A nanobody against a Bordetella trematum response regulator

The site on this two-component system response regulator from Bordetella trematum posed a problem of mixed chemistry. Leucine-rich helical surface lay beside a loop carrying a lysine, a proline, a phenylalanine and a glutamate. A binder had to cover the nonpolar groups without leaving charges or backbone polar groups stripped of water and short of partners. All structures and binding outcomes described here were computed, and none was measured.

Target sequence: MTRLLLIEDNAALSGLLSTHLTREGFDVEVAGNGGQAIDMAAGDRYDAMVLDLGLPDMGGVQVLESVNLGRTARVPCLVLTARDALESRIRLLESGADDYVLKPFEVAELVARLRAVLRRTQSCGLELARGNVRYERRFRTWLIGGASQDIPRRESMLLEELMRAFPRIVVKDRVEERLYDLDESVTPNAIEALVSRLRRRLVAGRASVQIHTVRGVGYRLVEVDRA

Starting nanobody sequence: QVQLVESGGGLVQPGGSLRLSCVDSRSISSNNAMNWYRQAPGKERELVAALFVGVLLLYADSVKGRFTISRDNAKNTVYLQMRDLKPEDTAVYYCNLIDFSRPGDDPWGQGTQVTVSS

A model of the two together, with the target as the first chain:
């Protein structure tokens, strides 16, 4: 069940919205202000947020920035706004909102846009699938040709980066930055060894993608025909 | 004592339009629900449209796409715009305003008659 954080200070409205969203198959938790929302959103607890900009304690941009501070993956966010002006919409999207709903709205519009936000996130960042290789988020496992694969954590992180960047090149320094802490000693061969292990695992699993080394630059996934 | 005044009802042909108004002589908080109900002869009163705290719109299935609830804050007025009226829309229409900051005082208007006939 998709877990939502509904950020709304009006108790009558949040109660009614929660009831309707629950009927639509969502598991809804409510934060009555920005500070509570930031506290509740700590950790990886929610699949998306619905954020009403009319909060009593802080601005919506501040909430978005604070919730996403220090996160590896951004929490998808649908914003409820009274403001229709183009520059206001641009600021919301530049601040990390994935879409908005103009007040007043019907529940059907809210649900449709929320589902579109969730689909886009799955298509762009959470839908890690190319060829016969797919990441199953619910079980935190990789599938090759539908078969579950036991991929070690660092190899899984590397594969995720390559999949997110597909078909673009992931620069070697970026791989190091994403996979290792600043205080870790990373030898020149560590990244090459990691890539070699993952490449072998993809071949062994009969994956329809392979890792292409771009000499002097980095790595990318390419699709290949497998029979 | 009636604190709400509905207006805009009348006789109209099928396919026609009317706009109902509801004026509250009192100042109420923005924390409210503004509702339109209707009651046809021999039937129970039913919710037609609602606007919760200026944010959430609710419509009965029978009027979706034909009726629109709105408000003009400057005039302290709630409207029900009715389009493509049908004989089954014939009823007395009532406005009801709920102030969530002052629970227990949920006044009703007197009602306005809408009649849709050839």
């Amino acid at each position: 069940m998709t877990r939502l954080l509904l950020i709304e200070d009006n108790a009558a409205l949040s109660g009614l919205l929660s009831t309707h969203l629950t009927r639509e198959g969502f598991d809804v938790e409510v934060a009555g202000n920005g500070g509570q929302a930031i506290d509740m959103a700590a950790g990886d607890r929610y699949d998306a947020m619905v954020l009403d900009l009319g909060l009593p304690d802080m601005g919506g941009v501040q909430v978005l920035e604070s919730v996403n501070l220090g996160r590896t993956a951004r929490v998808p966010c649908l914003v409820l706004t009274a403001r229709d002006a183009l520059e206001s919409r641009i600021r919301l999207l530049e601040s990390g909102a994935d879409d908005y709903v103009l007040k007043p709205f019907e529940v059907a519009e809210l649900v449709a846009r929320l589902r579109a936000v969730l689909r886009r996130t799955q298509s762009c960042g959470l839908e890690l699938a190319r060829g016969n290789v797919r990441y199953e988020r619910r079980f935190r496992t990789w599938l090759i040709g539908g078969a579950s694969q036991d991929i070690p954590r660092r190899e899984s992180m590397l594969l995720e980066e390559l999949m997110r960047a597909f078909p673009r090149i992931v620069v070697k320094d970026r791989v190091e930055e994403r996979l290792y802490d600043l205080d870790e000693s990373v030898t020149p061969n560590a990244i090459e060894a990691l890539v070699s292990r993952l490449r072998r695992r993809l071949v062994a699993g009969r994956a329809s993608v392979q890792i292409h080394t771009v000499r002097g630059v980095g790595y990318r996934l390419v699709e290949v025909d497998r029979a | 004592q009636v604190q709400l005044v509905e207006s805009g009802g009348g006789l109209v042909q099928p396919g026609g339009s009317l706009r109902l108004s509801c004026v509250d002589s009192r100042s109420i908080s923005s924390n409210n629900a503004m509702n339109w109900y209707r009651q046809a002869p021999g039937k129970e009163r039913e919710l037609v449209a609602a606007l919760f705290v200026g944010v959430l719109l609710l419509y009965a299935d029978s009027v979706k796409g034909r009726f629109t609830i709105s408000r003009d804050n400057a005039k302290n007025t709630v409207y029900l715009q009715m389009r493509d009226l049908k004989p089954e829309d014939t009823a007395v229409y009532y406005c009801n305003l709920i102030d969530f900051s002052r629970p227990g005082d949920d006044p009703w208007g007197q009602g306005t008659q809408v009649t849709v006939s050839s």

Residues are numbered sequentially along each chain, without an antibody numbering scheme. In the starting model, the nanobody's CDR2 ran along the target loop from K103 to E106 and reached the helical residues L13, L16, L17 and V107. From CDR1, N31 hydrogen-bonded to target N10, while F100 of CDR3 rested on target A12. Each round made one or more replacements in the running best, initially the starting nanobody.

Round 1. V55D replaced a CDR2 valine that lay against target L13, K103 and F105 and shared a backbone hydrogen bond with F105. Predicted affinity fell sharply. The variant could not be placed reliably on the target, so its contacts were unknown. Burying a carboxylate beside leucine and phenylalanine probably cost more in lost hydration than the nearby lysine could repay.

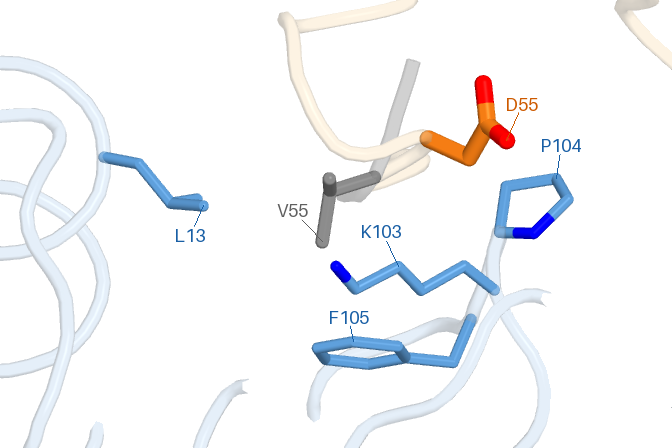
V55D overlaid on the earlier pose near target L13, K103, P104 and F105, with the old side chain gray, the new one orange and target residues blue. Each close-up shows one of several predicted models, with close polar atoms joined by dashes; only those that persist from model to model count as bonds in the text.

Round 2. Y59A cut back a CDR2 tyrosine that rested against target E106. The variant was expected to be a much weaker binder, and its position on the target was uncertain. Alanine presumably could not reach the glutamate, although this replacement could not distinguish loss of the ring from loss of its hydroxyl.

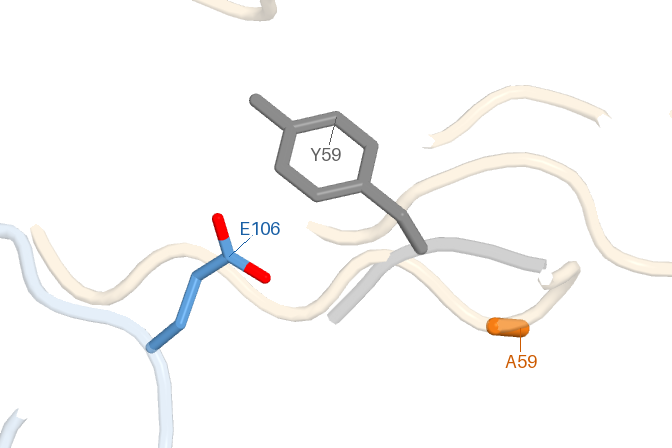
Y59A overlaid on the earlier pose, with target E106.

Round 3. G54E/L56V/L58M altered three CDR2 positions. G54 had grazed target K103 and P104, L56 had nestled among L13, L16, L17, F105 and V107, and L58 had brushed L16, H20 and V107. The combination was predicted to weaken binding greatly, and it yielded no dependable complex. Shortening the well-surrounded L56 may have left a nonpolar hollow unfilled, but the other replacements could also have contributed.

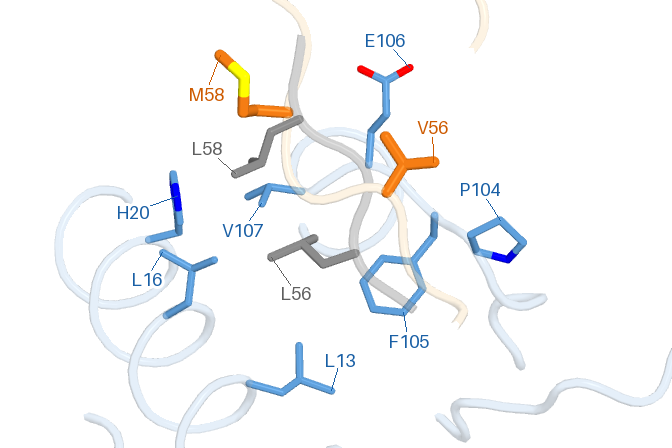
L56V and L58M overlaid on the earlier pose, with target L13, L16, H20, F105 and V107 among the residues drawn.

Round 4. L57S put a small polar residue in place of a CDR2 leucine that lay across target P104, F105 and E106 and hydrogen-bonded to F105 through its backbone. A large fall in predicted affinity followed, with no well-defined binding geometry. Serine could in principle make the same backbone bond, so the leucine side chain probably mattered in itself, perhaps by covering the proline and sheltering that bond from water.

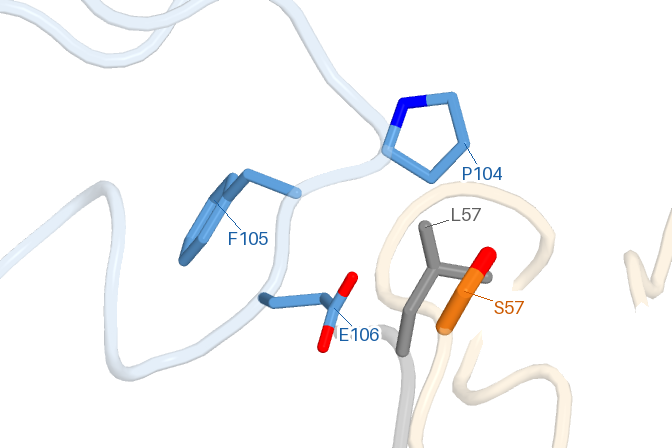
L57S overlaid on the earlier pose, with target P104, F105 and E106.

Round 5. L57F exchanged the same leucine, with its contacts from P104 to E106 on the target, for an aromatic residue. This variant was also expected to bind far more weakly, and no trustworthy arrangement emerged. Nonpolar character alone evidently did not suffice. Together with the serine result, this suggested a need for leucine's particular size and shape.

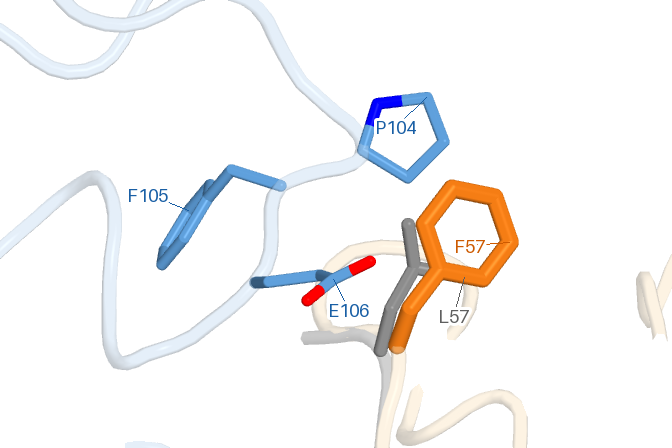
L57F beside target P104, F105 and E106.

Round 6. Y59L replaced the tyrosine next to target E106 with a branched aliphatic side chain. Predicted affinity dropped steeply, and the model did not settle on a binding mode. Leucine had done no more to rescue the position than alanine, which pointed to some feature of tyrosine beyond greasy bulk, such as its flat ring or its hydroxyl.

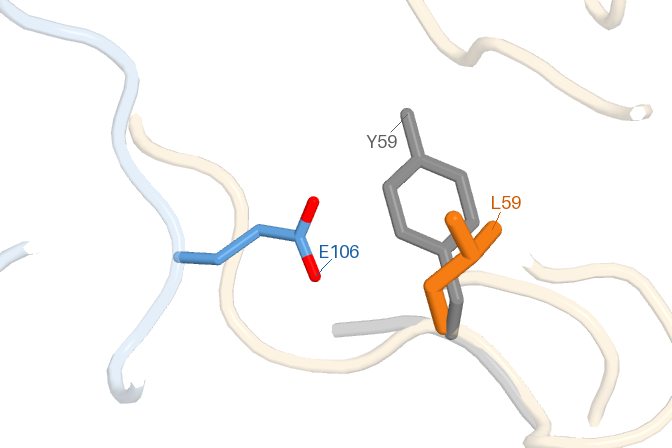
Y59L overlaid on the earlier pose, with target E106.

Round 7. I28T/L51N/G54D introduced three polar residues. I28 in CDR1 had made no persistent target contact, while in CDR2, L51 had leaned on target P104 and G54 had skimmed K103 and P104. Predicted affinity rose, and the variant became the running best. Neither T28 nor N51 held a lasting contact, D54 touched K103 and P104 only lightly, and binder L57 lost its contact with E106. Attraction between D54 and target K103 was conceivable, but the contacts did not explain the gain, and no single replacement could be credited.

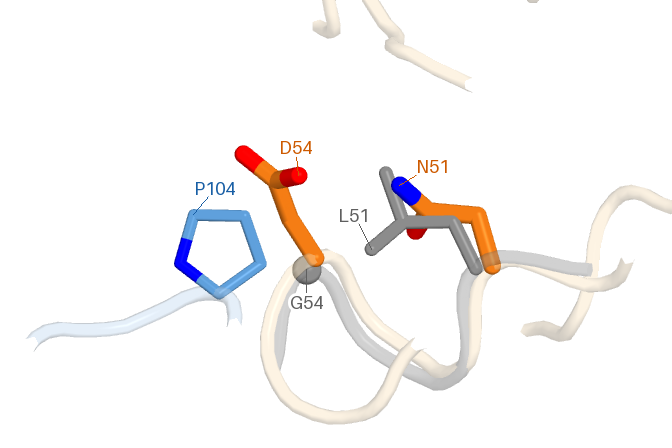
G54D and L51N, with target P104.

Round 8. F52T/V53F/L58Y redistributed aromatic bulk within CDR2. F52 had lain against target L16, V53 by now only grazed N10 and L13, and L58 brushed L16, H20 and V107. Predicted affinity was essentially unchanged, and the replacements were not kept. F53 settled against N10, A12 and L13, and binder L57 regained E106. However, T52 scarcely reached L16, Y58 had no lasting partner, and binder L56 parted from L16 and L17. The gains and losses may have cancelled.

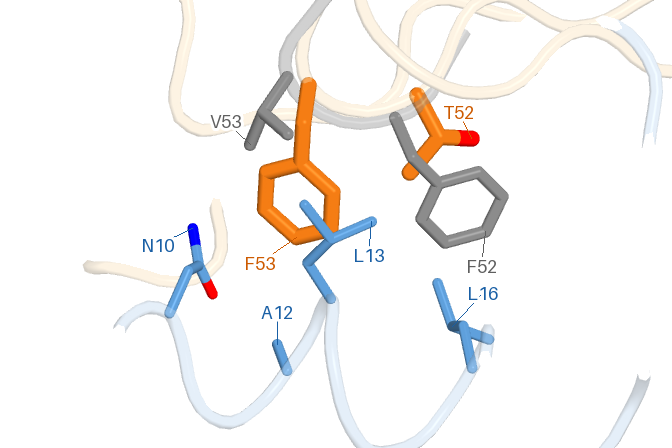
V53F and F52T, with target N10, A12, L13 and L16.

Round 9. N31M/L57V/F100L touched all three CDRs. N31 had hydrogen-bonded to target N10, L57 had covered P104 and F105 while bonding to the F105 backbone, and F100 had rested on A12. The result was expected to be a far weaker binder and had no credible placement. Methionine lacks asparagine's amide, and position 57 had already proved sensitive, so there were several plausible causes that could not be separated.

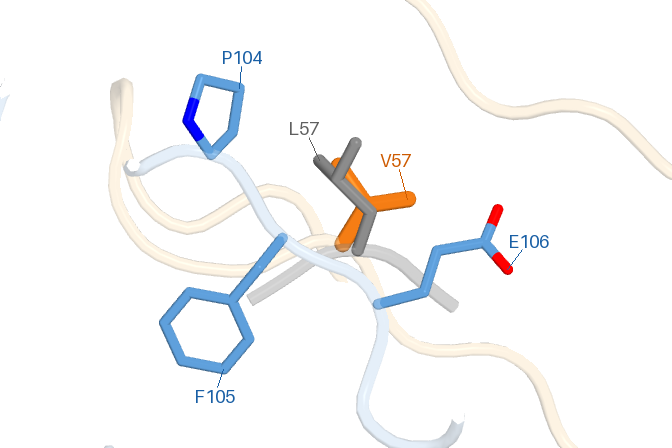
L57V beside target P104, F105 and E106.

Round 10. S101D added a negative charge in CDR3, at a serine with no persistent target contact. The replacement was predicted to strengthen binding and was carried forward. D101 likewise stayed clear of the target, but binder L58 now rested against target H20. An indirect effect on loop conformation or overall charge was possible, though the contacts did not establish one.

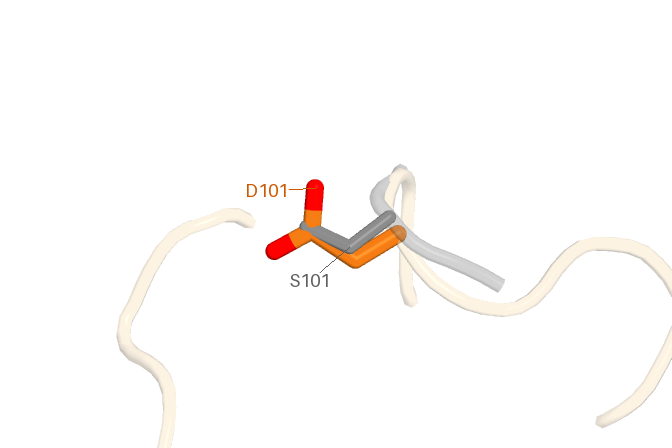
S101D, with no target residue close enough to be drawn.

Round 11. F52L made an aliphatic replacement for the CDR2 phenylalanine that lay against target L16. Predicted affinity fell, and the running best stood. L52 still met L16, but binder L56 no longer did. Leucine may have fitted this spot less well than the ring, subtly shifting the neighbouring residues.

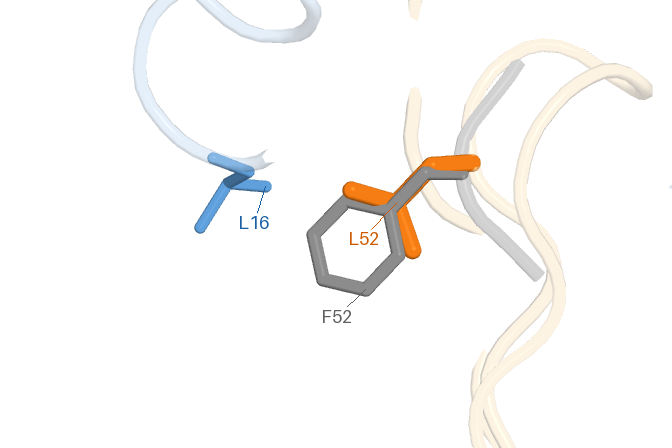
F52L beside target L16.

Round 12. F52V placed a still smaller side chain at the same contact with target L16. This variant was expected to be a stronger binder, and it became the running best. V52 maintained the contact, while binder L56 lost both L16 and V107. Since L56 had also left L16 in the previous round, that loss could not account for the opposite outcomes, and neither could size alone. Valine branches close to the backbone and may have suited the local CDR2 conformation better.

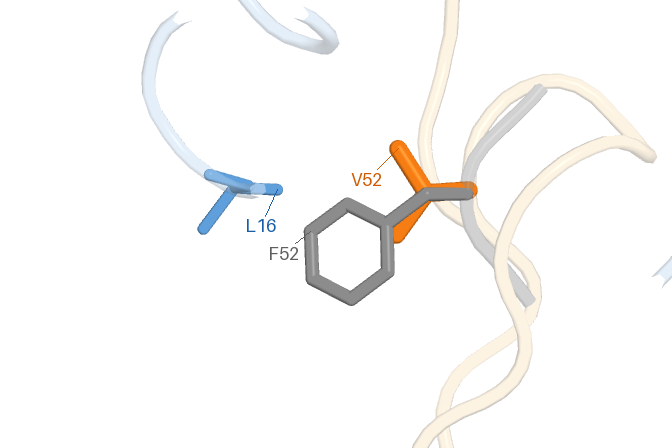
F52V beside target L16.

Round 13. V53N/L56I/L57W returned to the middle of CDR2. V53 had lightly touched target N10 and L13, L56 had sat among L13, L17 and F105, and L57 had lain over P104 and F105 with its backbone bond to F105. Together the replacements were predicted to weaken binding severely, leaving the complex ill-defined. Tryptophan was a likely contributor, given the result with phenylalanine at 57, but the effects of N53 and I56 were not isolated.

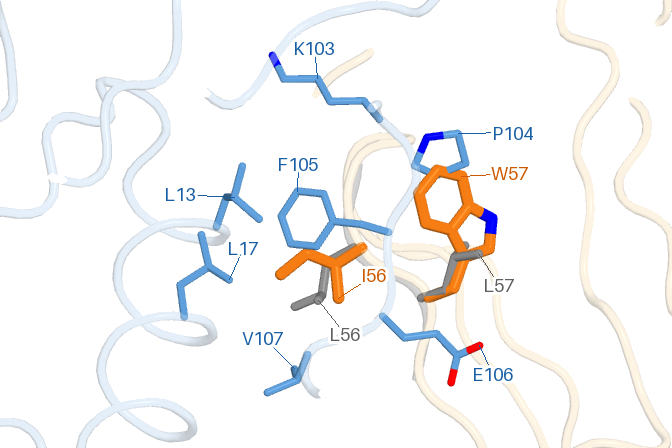
L56I and L57W overlaid on the earlier pose, with target L13, L17, P104 and F105 among the residues drawn.

Round 14. V52L/D54M/L58N replaced the valine against target L16, the aspartate at the fringe of K103 and P104, and the leucine against H20. Predicted affinity fell a long way, and no reliable bound structure was obtained. Leucine at 52 had already looked unfavorable. Removing a charge near K103 and the nonpolar cover on H20 may have added to the penalty.

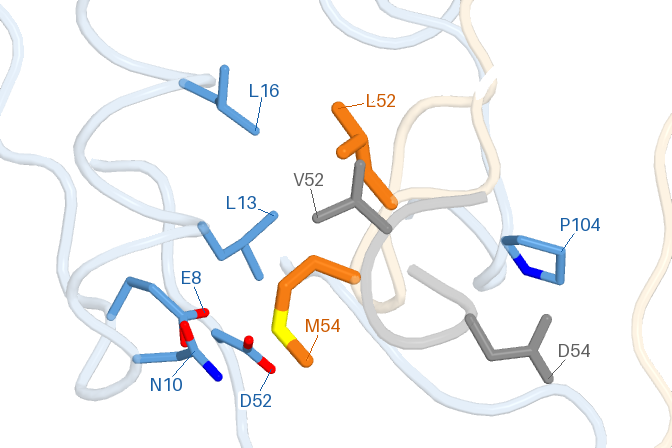
D54M and V52L overlaid on the earlier pose, with target L13, L16 and P104 among the residues drawn.

Round 15. L57H put an imidazole where leucine had covered target P104 and F105 and bonded to the F105 backbone. The variant was expected to be a weaker binder and was set aside. H57 kept the backbone hydrogen bond and the contact with P104, but no longer nestled against F105. The bond alone therefore seemed insufficient, with leucine's close fit probably supplying the rest.

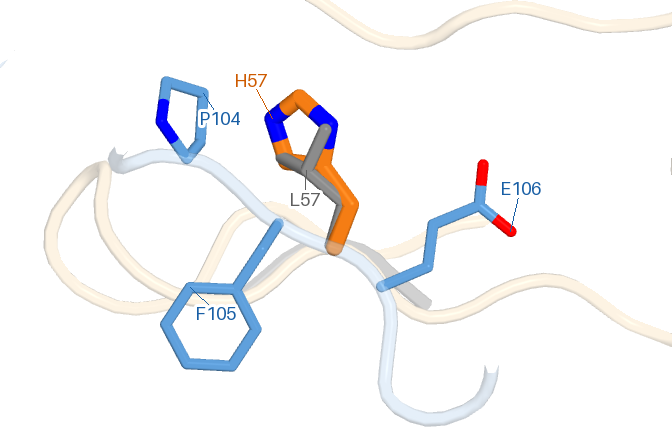
L57H beside target P104, F105 and E106.

Round 16. Y59F removed only the hydroxyl from the tyrosine against target E106. Predicted affinity held about level, and the running best kept its tyrosine. F59 still lay against E106. Read alongside the alanine and leucine variants, this implied that the aromatic ring was the important feature and the hydroxyl dispensable.

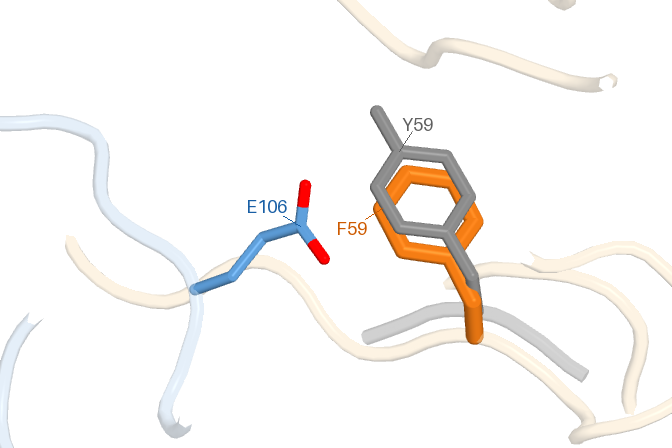
Y59F beside target E106.

The best design overall was that of round 12, carrying I28T/L51N/F52V/G54D/S101D. It was predicted to bind far more strongly than the starting nanobody, although its modelled interface was only moderately certain.

Final nanobody sequence: QVQLVESGGGLVQPGGSLRLSCVDSRSTSSNNAMNWYRQAPGKERELVAANVVDVLLLYADSVKGRFTISRDNAKNTVYLQMRDLKPEDTAVYYCNLIDFDRPGDDPWGQGTQVTVSS

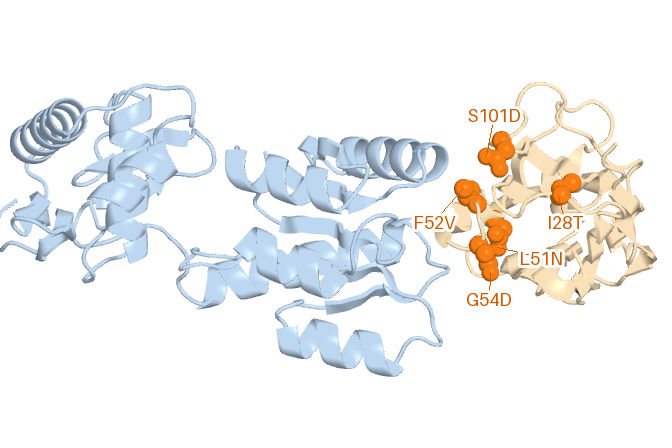
The final complex, with the target pale blue, the binder pale orange and side chains that differ from the start shown as orange spheres.

The predictions favored a binder built around CDR2, with V55 and L57 hydrogen-bonding through their backbones to target F105 and nonpolar side chains covering the surrounding surface. They favored valine at 55 against target L13, K103 and F105, leucine at 57 over P104 and F105, an aromatic ring at 59 against E106, and valine at 52 against L16. Binder L56 among target L13, L17 and F105, L58 on H20, F100 on A12 and the hydrogen bond from N31 to N10 completed the interface, though these positions were varied only in combinations.

Polar or acidic residues were accommodated at the margins, at binder positions 28, 51, 54 and 101, with only D101 shown to help on its own. The replacements to avoid, on these predictions, were aspartate at 55, leucine at 52, loss of the ring at 59, and smaller, polar or aromatic substitutes for leucine at 57.